# Side-chain changes in a nanobody against ALG13

The target is the UDP-N-acetylglucosamine transferase subunit ALG13 from Hymenoptera.

Target sequence: MTLIKKKIFVTVGTTKFDELIKTVLSSEVLEILSSKGYNEIILQIGKTLFIPNCTPRYGFVNIEYFNLNANITKYIENTDLIISHAGAGSILDASENKKDLIVVANQSLMDNHQLELAEELYKNKHLYYCTCETLLNTIQTMNFAELKPFVNYKSKHIAKLIDKIMGFSF

Starting nanobody, numbered sequentially rather than by an antibody scheme: DVQLVESGGGLVQPGGSLRLSCVASGFRIQSFFVGWVRQAPGKGLEWVSEIGLMGLAYYADSVKGRFAISRDNAKNTLYLQMNRLKPEDTAVYYCARGEPDKPEFVYAGQGTQVTVSS

A model of the two together, with the target as the first chain:
Amino acid sequence: MTLIKKKIFVTVGTTKFDELIKTVLSSEVLEILSSKGYNEIILQIGKTLFIPNCTPRYGFVNIEYFNLNANITKYIENTDLIISHAGAGSILDASENKKDLIVVANQSLMDNHQLELAEELYKNKHLYYCTCETLLNTIQTMNFAELKPFVNYKSKHIAKLIDKIMGFSF
Amino acid sequence: DVQLVESGGGLVQPGGSLRLSCVASGFRIQSFFVGWVRQAPGKGLEWVSEIGLMGLAYYADSVKGRFAISRDNAKNTLYLQMNRLKPEDTAVYYCARGEPDKPEFVYAGQGTQVTVSS
């Protein structure tokens, strides 16, 4: 079997979302991701004392983490799949780089406008959107070839949501 | 097996209220977008309301301010409180759910009839 080198970036920004980190690193999730050709994962774990187990396993030859970095754009540019909390910046960066994106919701980390943005993009088929509980099922059934590129999105409603989240007033 | 069972429909006068219930089985209701669609006599399906994974509610303009969607995760039940009912709200109301990887509603129950007339 030829090893296909696809890379994953997981980010919770500057927040604490240990449940996501633990879910992604579970044997079930790593096995499914490996079966889909991913073999490297880098995690931004945010403000937490949790230390993930980075021993190579389940087909992953490289598992790395860091807590905080002022510039995550290079990680987005250098990976094939982004698994993110619903930070508007991470969503916009992934869209600009045309990356496959899964947004994992956590109500304690997200305000209603960020939830609304993630849900609208999902409903318009620009990304996948789930919870930690449903992440495995989403990965099992996802097909990014069926999604629409976000840069072609023209919805007035989504543009208004982005403006509100970014603090634009007009 | 995914099942959705609606109840609570009936005959009501204009201005009245009804509360629809939908008991879900075969899945956890909080894990999917779930909601209500309706079909008036001789018409196509009309999206009415839905509730997202984290409880954010969405409404069609025609019902906004009059209808309220909610869910009880412990009972695995979705509700639609319908107030200030109008004759144009007469329809079969279906509880609906999408696929895990698709936002469109594809499962529905058998429906419950709501009739608003004098």

All structures and binding effects described here are computed predictions, not measurements.

## 1. Leu56 to His, Glu104 to Gln

In the starting binder, Leu56 rests against target Leu115 and Glu116, and Glu104 forms a salt bridge with target Lys125. With both changed, the modelled interaction gets weaker. The variant cannot be placed reliably on the target, so contacts cannot explain the result. The starting sequence remains the working design.

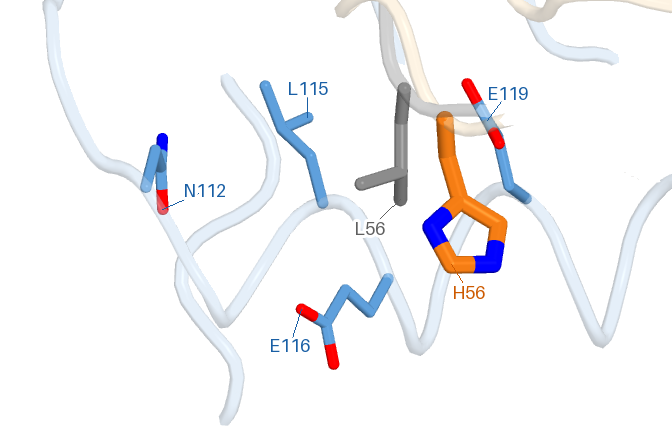
Binder Leu56 to His near target Leu115, Glu116 and Glu119, with the old side chain gray, the new one orange and target residues blue. Here and below, any dashes link polar atoms that lie close in one sampled model; the description keeps to bonds found in a majority of the models.

## 2. Ser31 to Thr, Phe33 to Gly

Binder Ser31 only brushes target Glu133 and Thr134, while Phe33 lies against target Glu119, Tyr122 and Tyr129. This pair weakens the modelled interaction, and no dependable binding position emerges. Removing the aromatic ring is a plausible cause, though neither change is tested alone.

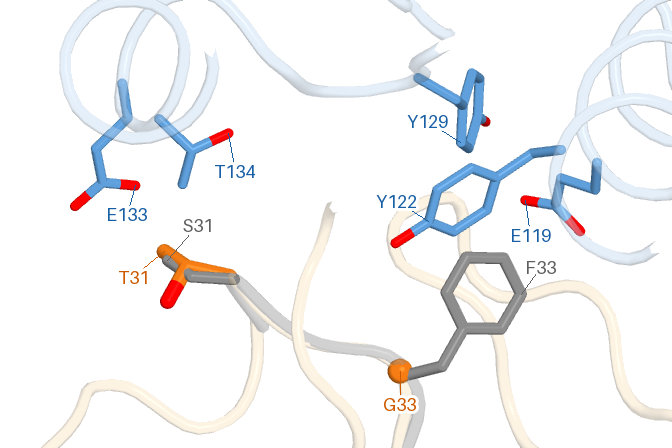
Binder Phe33 to Gly and Ser31 to Thr, laid onto the working design's pose, near target Glu119, Tyr122, Tyr129, Glu133 and Thr134.

## 3. Ser31 to Asn, Asp101 to Thr

Binder Ser31 has little hold on target Glu133 and Thr134, and Asp101 sits against target Tyr128 and Thr141. The modelled interaction gets much stronger, and both changes enter the working design.

Asn31 hydrogen-bonds to target Thr131 and Glu133 and touches Thr134. Thr101 keeps the aspartate's neighbours, adds target Thr138 and Met142, and hydrogen-bonds to Thr141. The amide probably reaches farther than serine, while neutral threonine may suit a partly hydrophobic patch better than a carboxylate. Either or both could supply the gain.

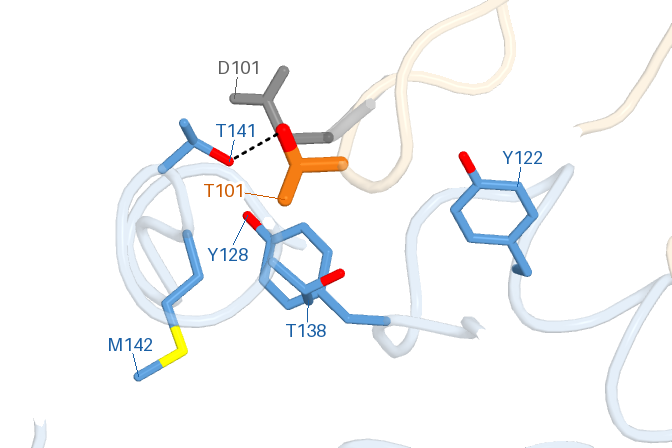
Binder Asp101 to Thr near target Tyr128, Thr138, Thr141 and Met142.

## 4. Phe32 to Tyr, Tyr58 to Asn, Glu104 to Arg

Binder Phe32 now touches target Thr134, Tyr58 hydrogen-bonds to target Glu119, and Glu104 pairs with target Lys125. The result is a stronger modelled interaction, so all three changes are carried forward.

Tyr32 still meets target Thr134, Asn58 only grazes target Glu119 and Lys123, and Arg104 has no lasting partner. These contacts do not explain the gain, but they suggest that the old hydrogen bond and salt bridge are dispensable.

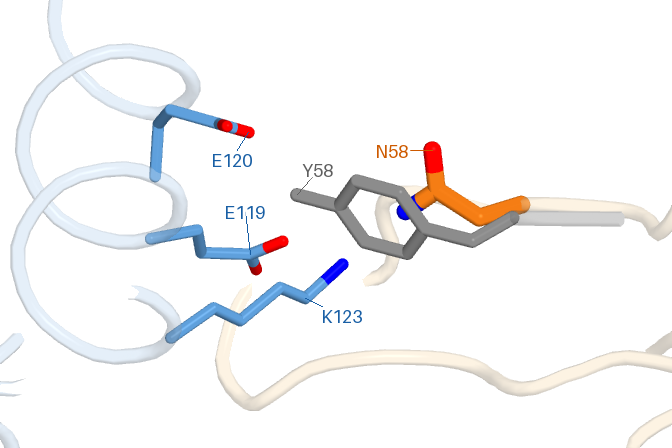
Binder Tyr58 to Asn near target Glu119, Glu120 and Lys123.

## 5. Arg28 to Asn, Met54 to Leu

Binder Arg28 makes a salt bridge with target Glu133, and Met54 nestles among target Ala105, Asn106, Gln107 and Leu115. The modelled interaction becomes much weaker, and the variant is dropped.

Asn28 hydrogen-bonds to target Glu133, while Leu54 trades target Asn106 for Met110. The lost charge pair, the branched replacement for flexible methionine, or both may be responsible.

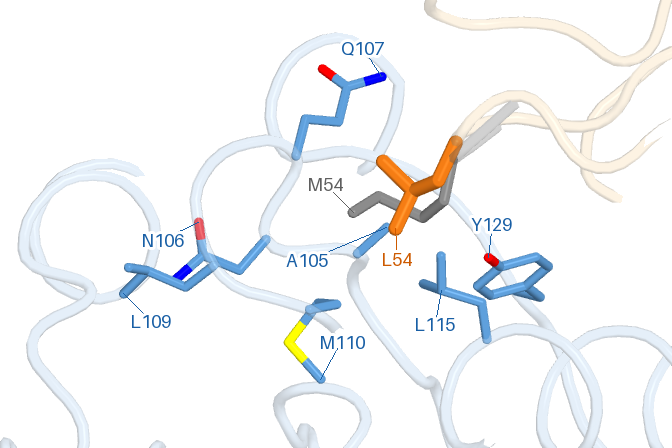
Binder Met54 to Leu near target Ala105, Asn106, Gln107, Met110 and Leu115.

## 6. Met54 to Tyr, Lys102 to Phe

Binder Met54 spans the target's Ala105 to Gln107 loop segment and Leu115, and the Lys102 backbone hydrogen-bonds to target Tyr122. Changing both weakens the modelled interaction greatly.

Tyr54 retains only target Leu115, Phe102 hardly meets target Tyr122, and binder Leu56 loses target Leu115 and Glu119. A rigid ring may fit poorly beside the loop, although position 102 could also contribute.

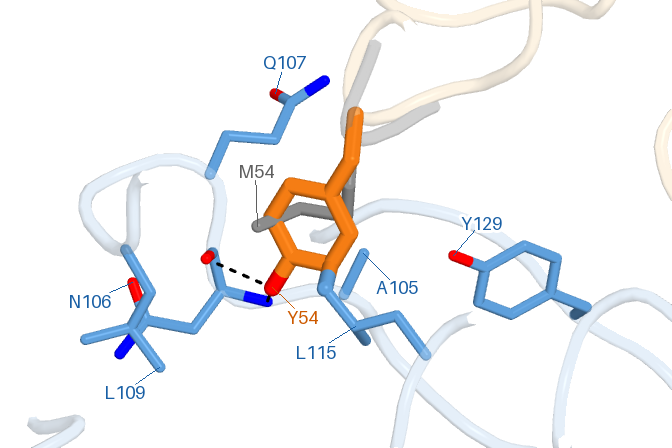
Binder Met54 to Tyr near target Ala105, Asn106, Gln107 and Leu115.

## 7. Asn31 to Ser, Lys102 to Pro

Binder Asn31 hydrogen-bonds to target Thr131 and Glu133, as the Lys102 backbone does to target Tyr122. Here the modelled interaction is far weaker.

Ser31 holds only target Glu133, and Pro102 makes no persistent contact. Serine is probably too short to bridge both partners, and proline may constrain the binder loop unfavorably.

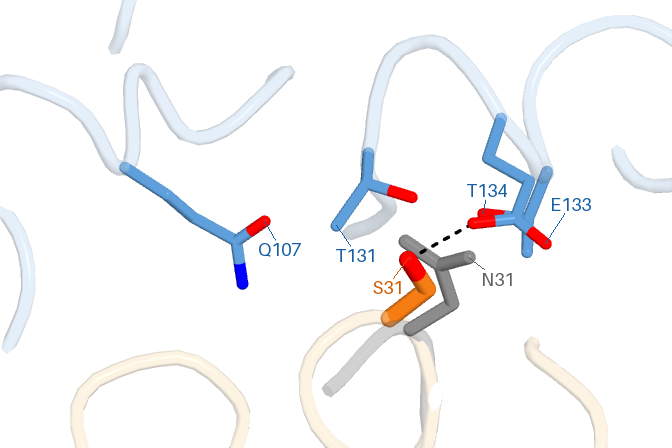
Binder Asn31 to Ser near target Thr131, Glu133 and Thr134.

## 8. Phe33 to Leu, Met54 to Gly

Binder Phe33 covers target Glu119, Tyr122 and Tyr129, while Met54 lies along target Ala105, Asn106, Gln107 and Leu115. A much weaker modelled interaction follows.

Both replacements make only glancing contacts, and binder Leu56 loses target Leu115 and Glu119. Shrinking both side chains likely leaves the interface underfilled.

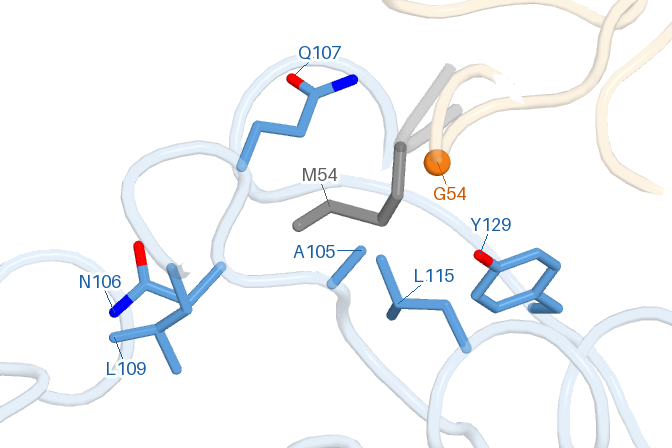
Binder Met54 to Gly near target Ala105, Gln107, Leu115 and Tyr129.

## 9. Leu53 to Ile, Leu56 to Ile, Asn58 to Asp

Binder Leu53 contacts target Ala105, Tyr129, Cys130 and Thr131, with a backbone hydrogen bond to Gln107. Binder Leu56 rests on target Leu115, Glu116 and Glu119, and Asn58 skims target Glu119 and Lys123. Together, the changes weaken the modelled interaction.

Asp58 gains a salt bridge with target Lys123. However, Ile53 loses target Ala105 and shifts its backbone bond to Glu119, while Ile56 keeps only target Glu116. Branching nearer the backbone may cost more in fit than the new charge pair returns.

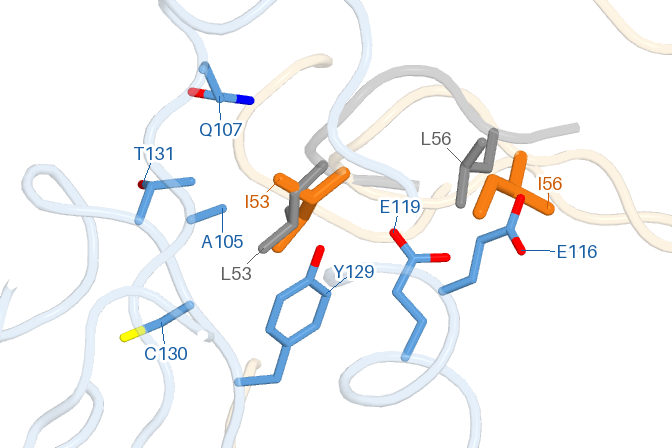
Binder Leu53 to Ile and Leu56 to Ile near target Ala105, Gln107, Glu116, Glu119 and Tyr129.

## 10. Phe33 to Met

The ring of binder Phe33 meets target Glu119, Tyr122 and Tyr129. This single change makes the modelled interaction much weaker.

Met33 keeps target Glu119 but loses both tyrosines. Hydrophobicity alone seems insufficient here, probably because a flat ring fits those aromatic neighbours better.

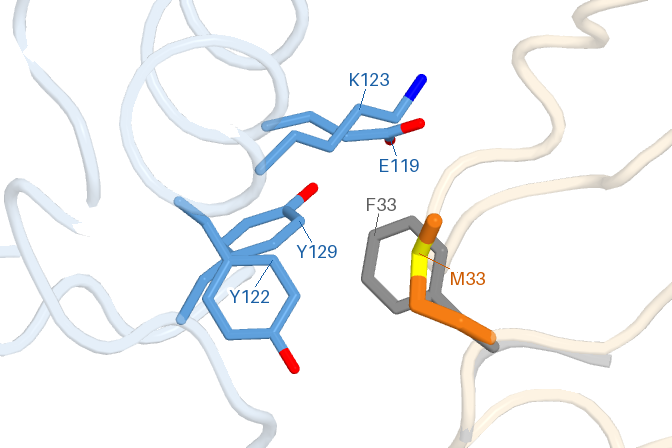
Binder Phe33 to Met near target Glu119, Tyr122 and Tyr129.

## 11. Pro103 to Phe

Binder Pro103 sits against target Tyr122 and Lys125. The modelled interaction gets stronger, and Phe103 joins the working design.

The ring keeps both contacts and extends to target Tyr128 and Leu147, while binder Pro100 picks up target Cys130. The extra buried nonpolar surface apparently outweighs losing the backbone hydrogen bond between binder Lys102 and target Tyr122.

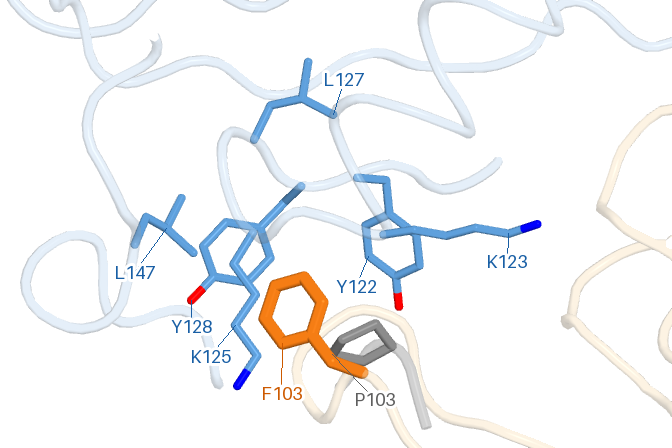
Binder Pro103 to Phe near target Tyr122, Lys125, Tyr128 and Leu147.

## 12. Phe33 to Asn

Binder Phe33 still lies against target Glu119, Tyr122 and Tyr129. With asparagine, the modelled interaction is weaker, so phenylalanine stays.

Asn33 merely brushes target Tyr122, and binder Glu50 loses its salt bridge with target Lys123. A small polar amide probably cannot replace the ring's packing surface.

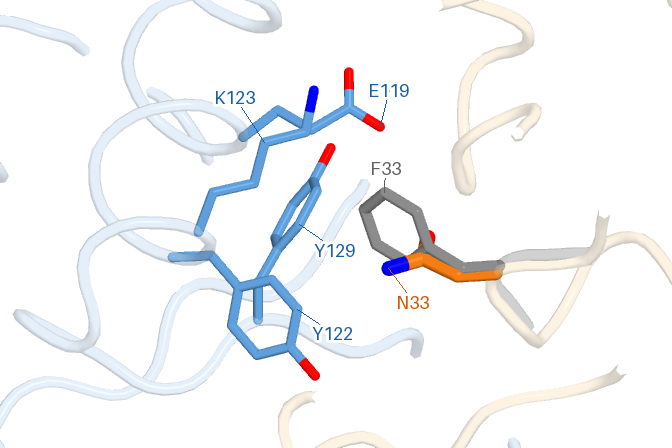
Binder Phe33 to Asn near target Glu119, Tyr122, Lys123 and Tyr129.

## 13. Gly52 to Arg

Binder Gly52 makes faint contact with target Glu119. The modelled interaction weakens sharply, and the variant's placement is too uncertain to read contacts from. Despite the nearby negative charge, there may simply be no room for arginine.

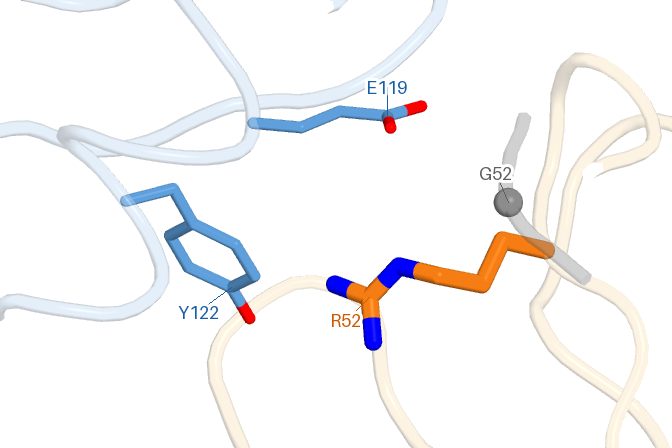
Binder Gly52 to Arg near target Glu119 and Tyr122.

## 14. Gly52 to His, Glu99 to Val, Phe103 to Met

Binder Gly52 lies beside target Glu119, the Glu99 backbone hydrogen-bonds to target Tyr122, and Phe103 contacts target Tyr122, Lys125, Tyr128 and Leu147. The modelled interaction comes out far weaker, with no trustworthy bound arrangement. Crowding at position 52 would agree with the arginine result, but the three effects cannot be separated.

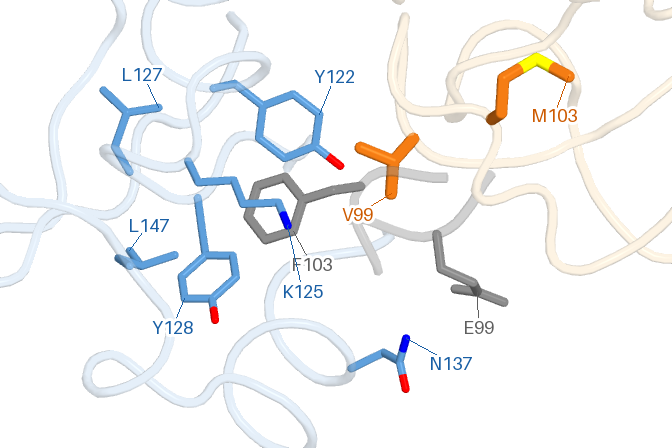
Binder Phe103 to Met and Glu99 to Val, laid onto the working design's pose, near target Tyr122, Lys125, Tyr128 and Leu147.

## 15. Asn31 to His, Leu56 to Lys, Phe103 to Ile

Binder Asn31 bridges target Thr131 and Glu133, Leu56 touches target Glu116 and Glu119, and Phe103 reaches from target Tyr122 and Lys125 to Tyr128 and Leu147. This combination gives a much weaker modelled interaction.

His31 hydrogen-bonds to target Gln107 and Thr131 but no longer to Glu133. Lys56 scarcely engages the two glutamates, and Ile103 misses target Tyr128 and Leu147. Any of these losses could contribute.

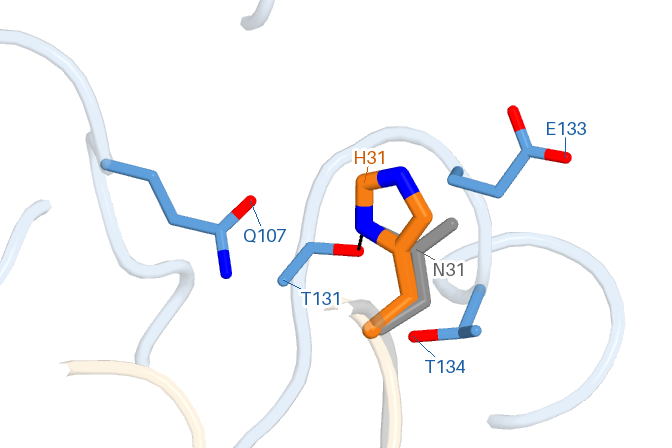
Binder Asn31 to His near target Gln107, Thr131 and Glu133.

## 16. Asn31 to Gly, Leu53 to Trp

Binder Asn31 hydrogen-bonds to target Thr131 and Glu133, while Leu53 fits against target Ala105, Tyr129, Cys130 and Thr131. The modelled interaction gets much weaker.

Gly31 loses those hydrogen bonds. Trp53 settles on target Glu119, Tyr122 and Tyr129, and binder Phe33 loses Glu119 and Tyr129, suggesting that the two aromatic side chains compete for one surface.

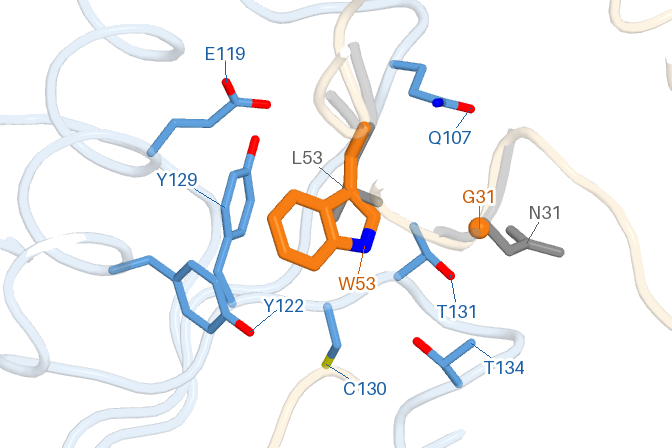
Binder Leu53 to Trp and Asn31 to Gly near target Glu119, Tyr122, Tyr129 and Thr131.

## 17. Phe103 to Leu

Binder Phe103 touches target Tyr122, Lys125, Tyr128 and Leu147. Leucine makes the modelled interaction weaker.

Leu103 keeps only target Tyr122 and Lys125, although binder Lys102 regains its backbone bond to Tyr122. As with proline, the smaller side chain seems to lack the reach for target Tyr128 and Leu147.

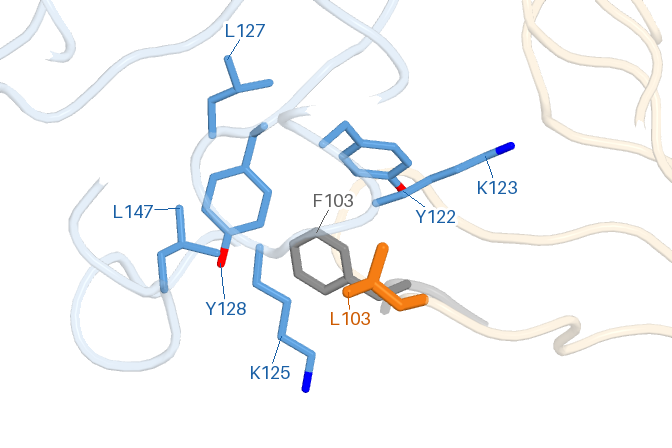
Binder Phe103 to Leu near target Tyr122, Lys125, Tyr128 and Leu147.

## The best design and what the predictions favor

Variant 11 is the best overall, with a much stronger modelled interaction than the start. It carries Ser31 to Asn, Phe32 to Tyr, Tyr58 to Asn, Asp101 to Thr, Pro103 to Phe and Glu104 to Arg.

Final sequence: DVQLVESGGGLVQPGGSLRLSCVASGFRIQNYFVGWVRQAPGKGLEWVSEIGLMGLANYADSVKGRFAISRDNAKNTLYLQMNRLKPEDTAVYYCARGEPTKFRFVYAGQGTQVTVSS

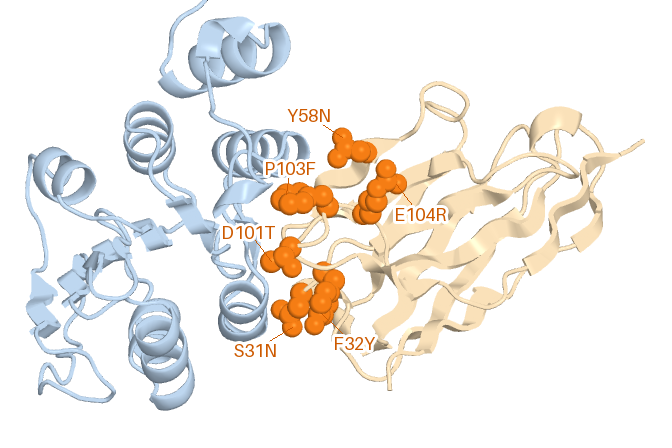
The whole final complex, with the target pale blue, the binder pale orange and side chains that differ from the start as orange spheres.

The predictions most clearly favor phenylalanine at two binder positions, each tested by single changes: 33, against target Glu119, Tyr122 and Tyr129, and 103, reaching target Tyr128 and Leu147. They also favor keeping glycine at 52.

Evidence elsewhere comes from combined changes and is less certain. It favors leucines at 53 and 56 and flexible methionine at 54, covering the target's Ala105 loop and the adjoining strand and helix. On the polar side, it favors binder Arg28 and Asn31 beside target Glu133, and neutral Thr101 beside target Thr141.

The predictions argue against nonaromatic replacements at 33 and 103, bulk at 52, and large rings at 53 or 54. Salt bridges are an unreliable guide: one favored variant gives up the bridge at 104, while a disfavored one gains a bridge at 58. This target appears to reward close fit more consistently than added charge.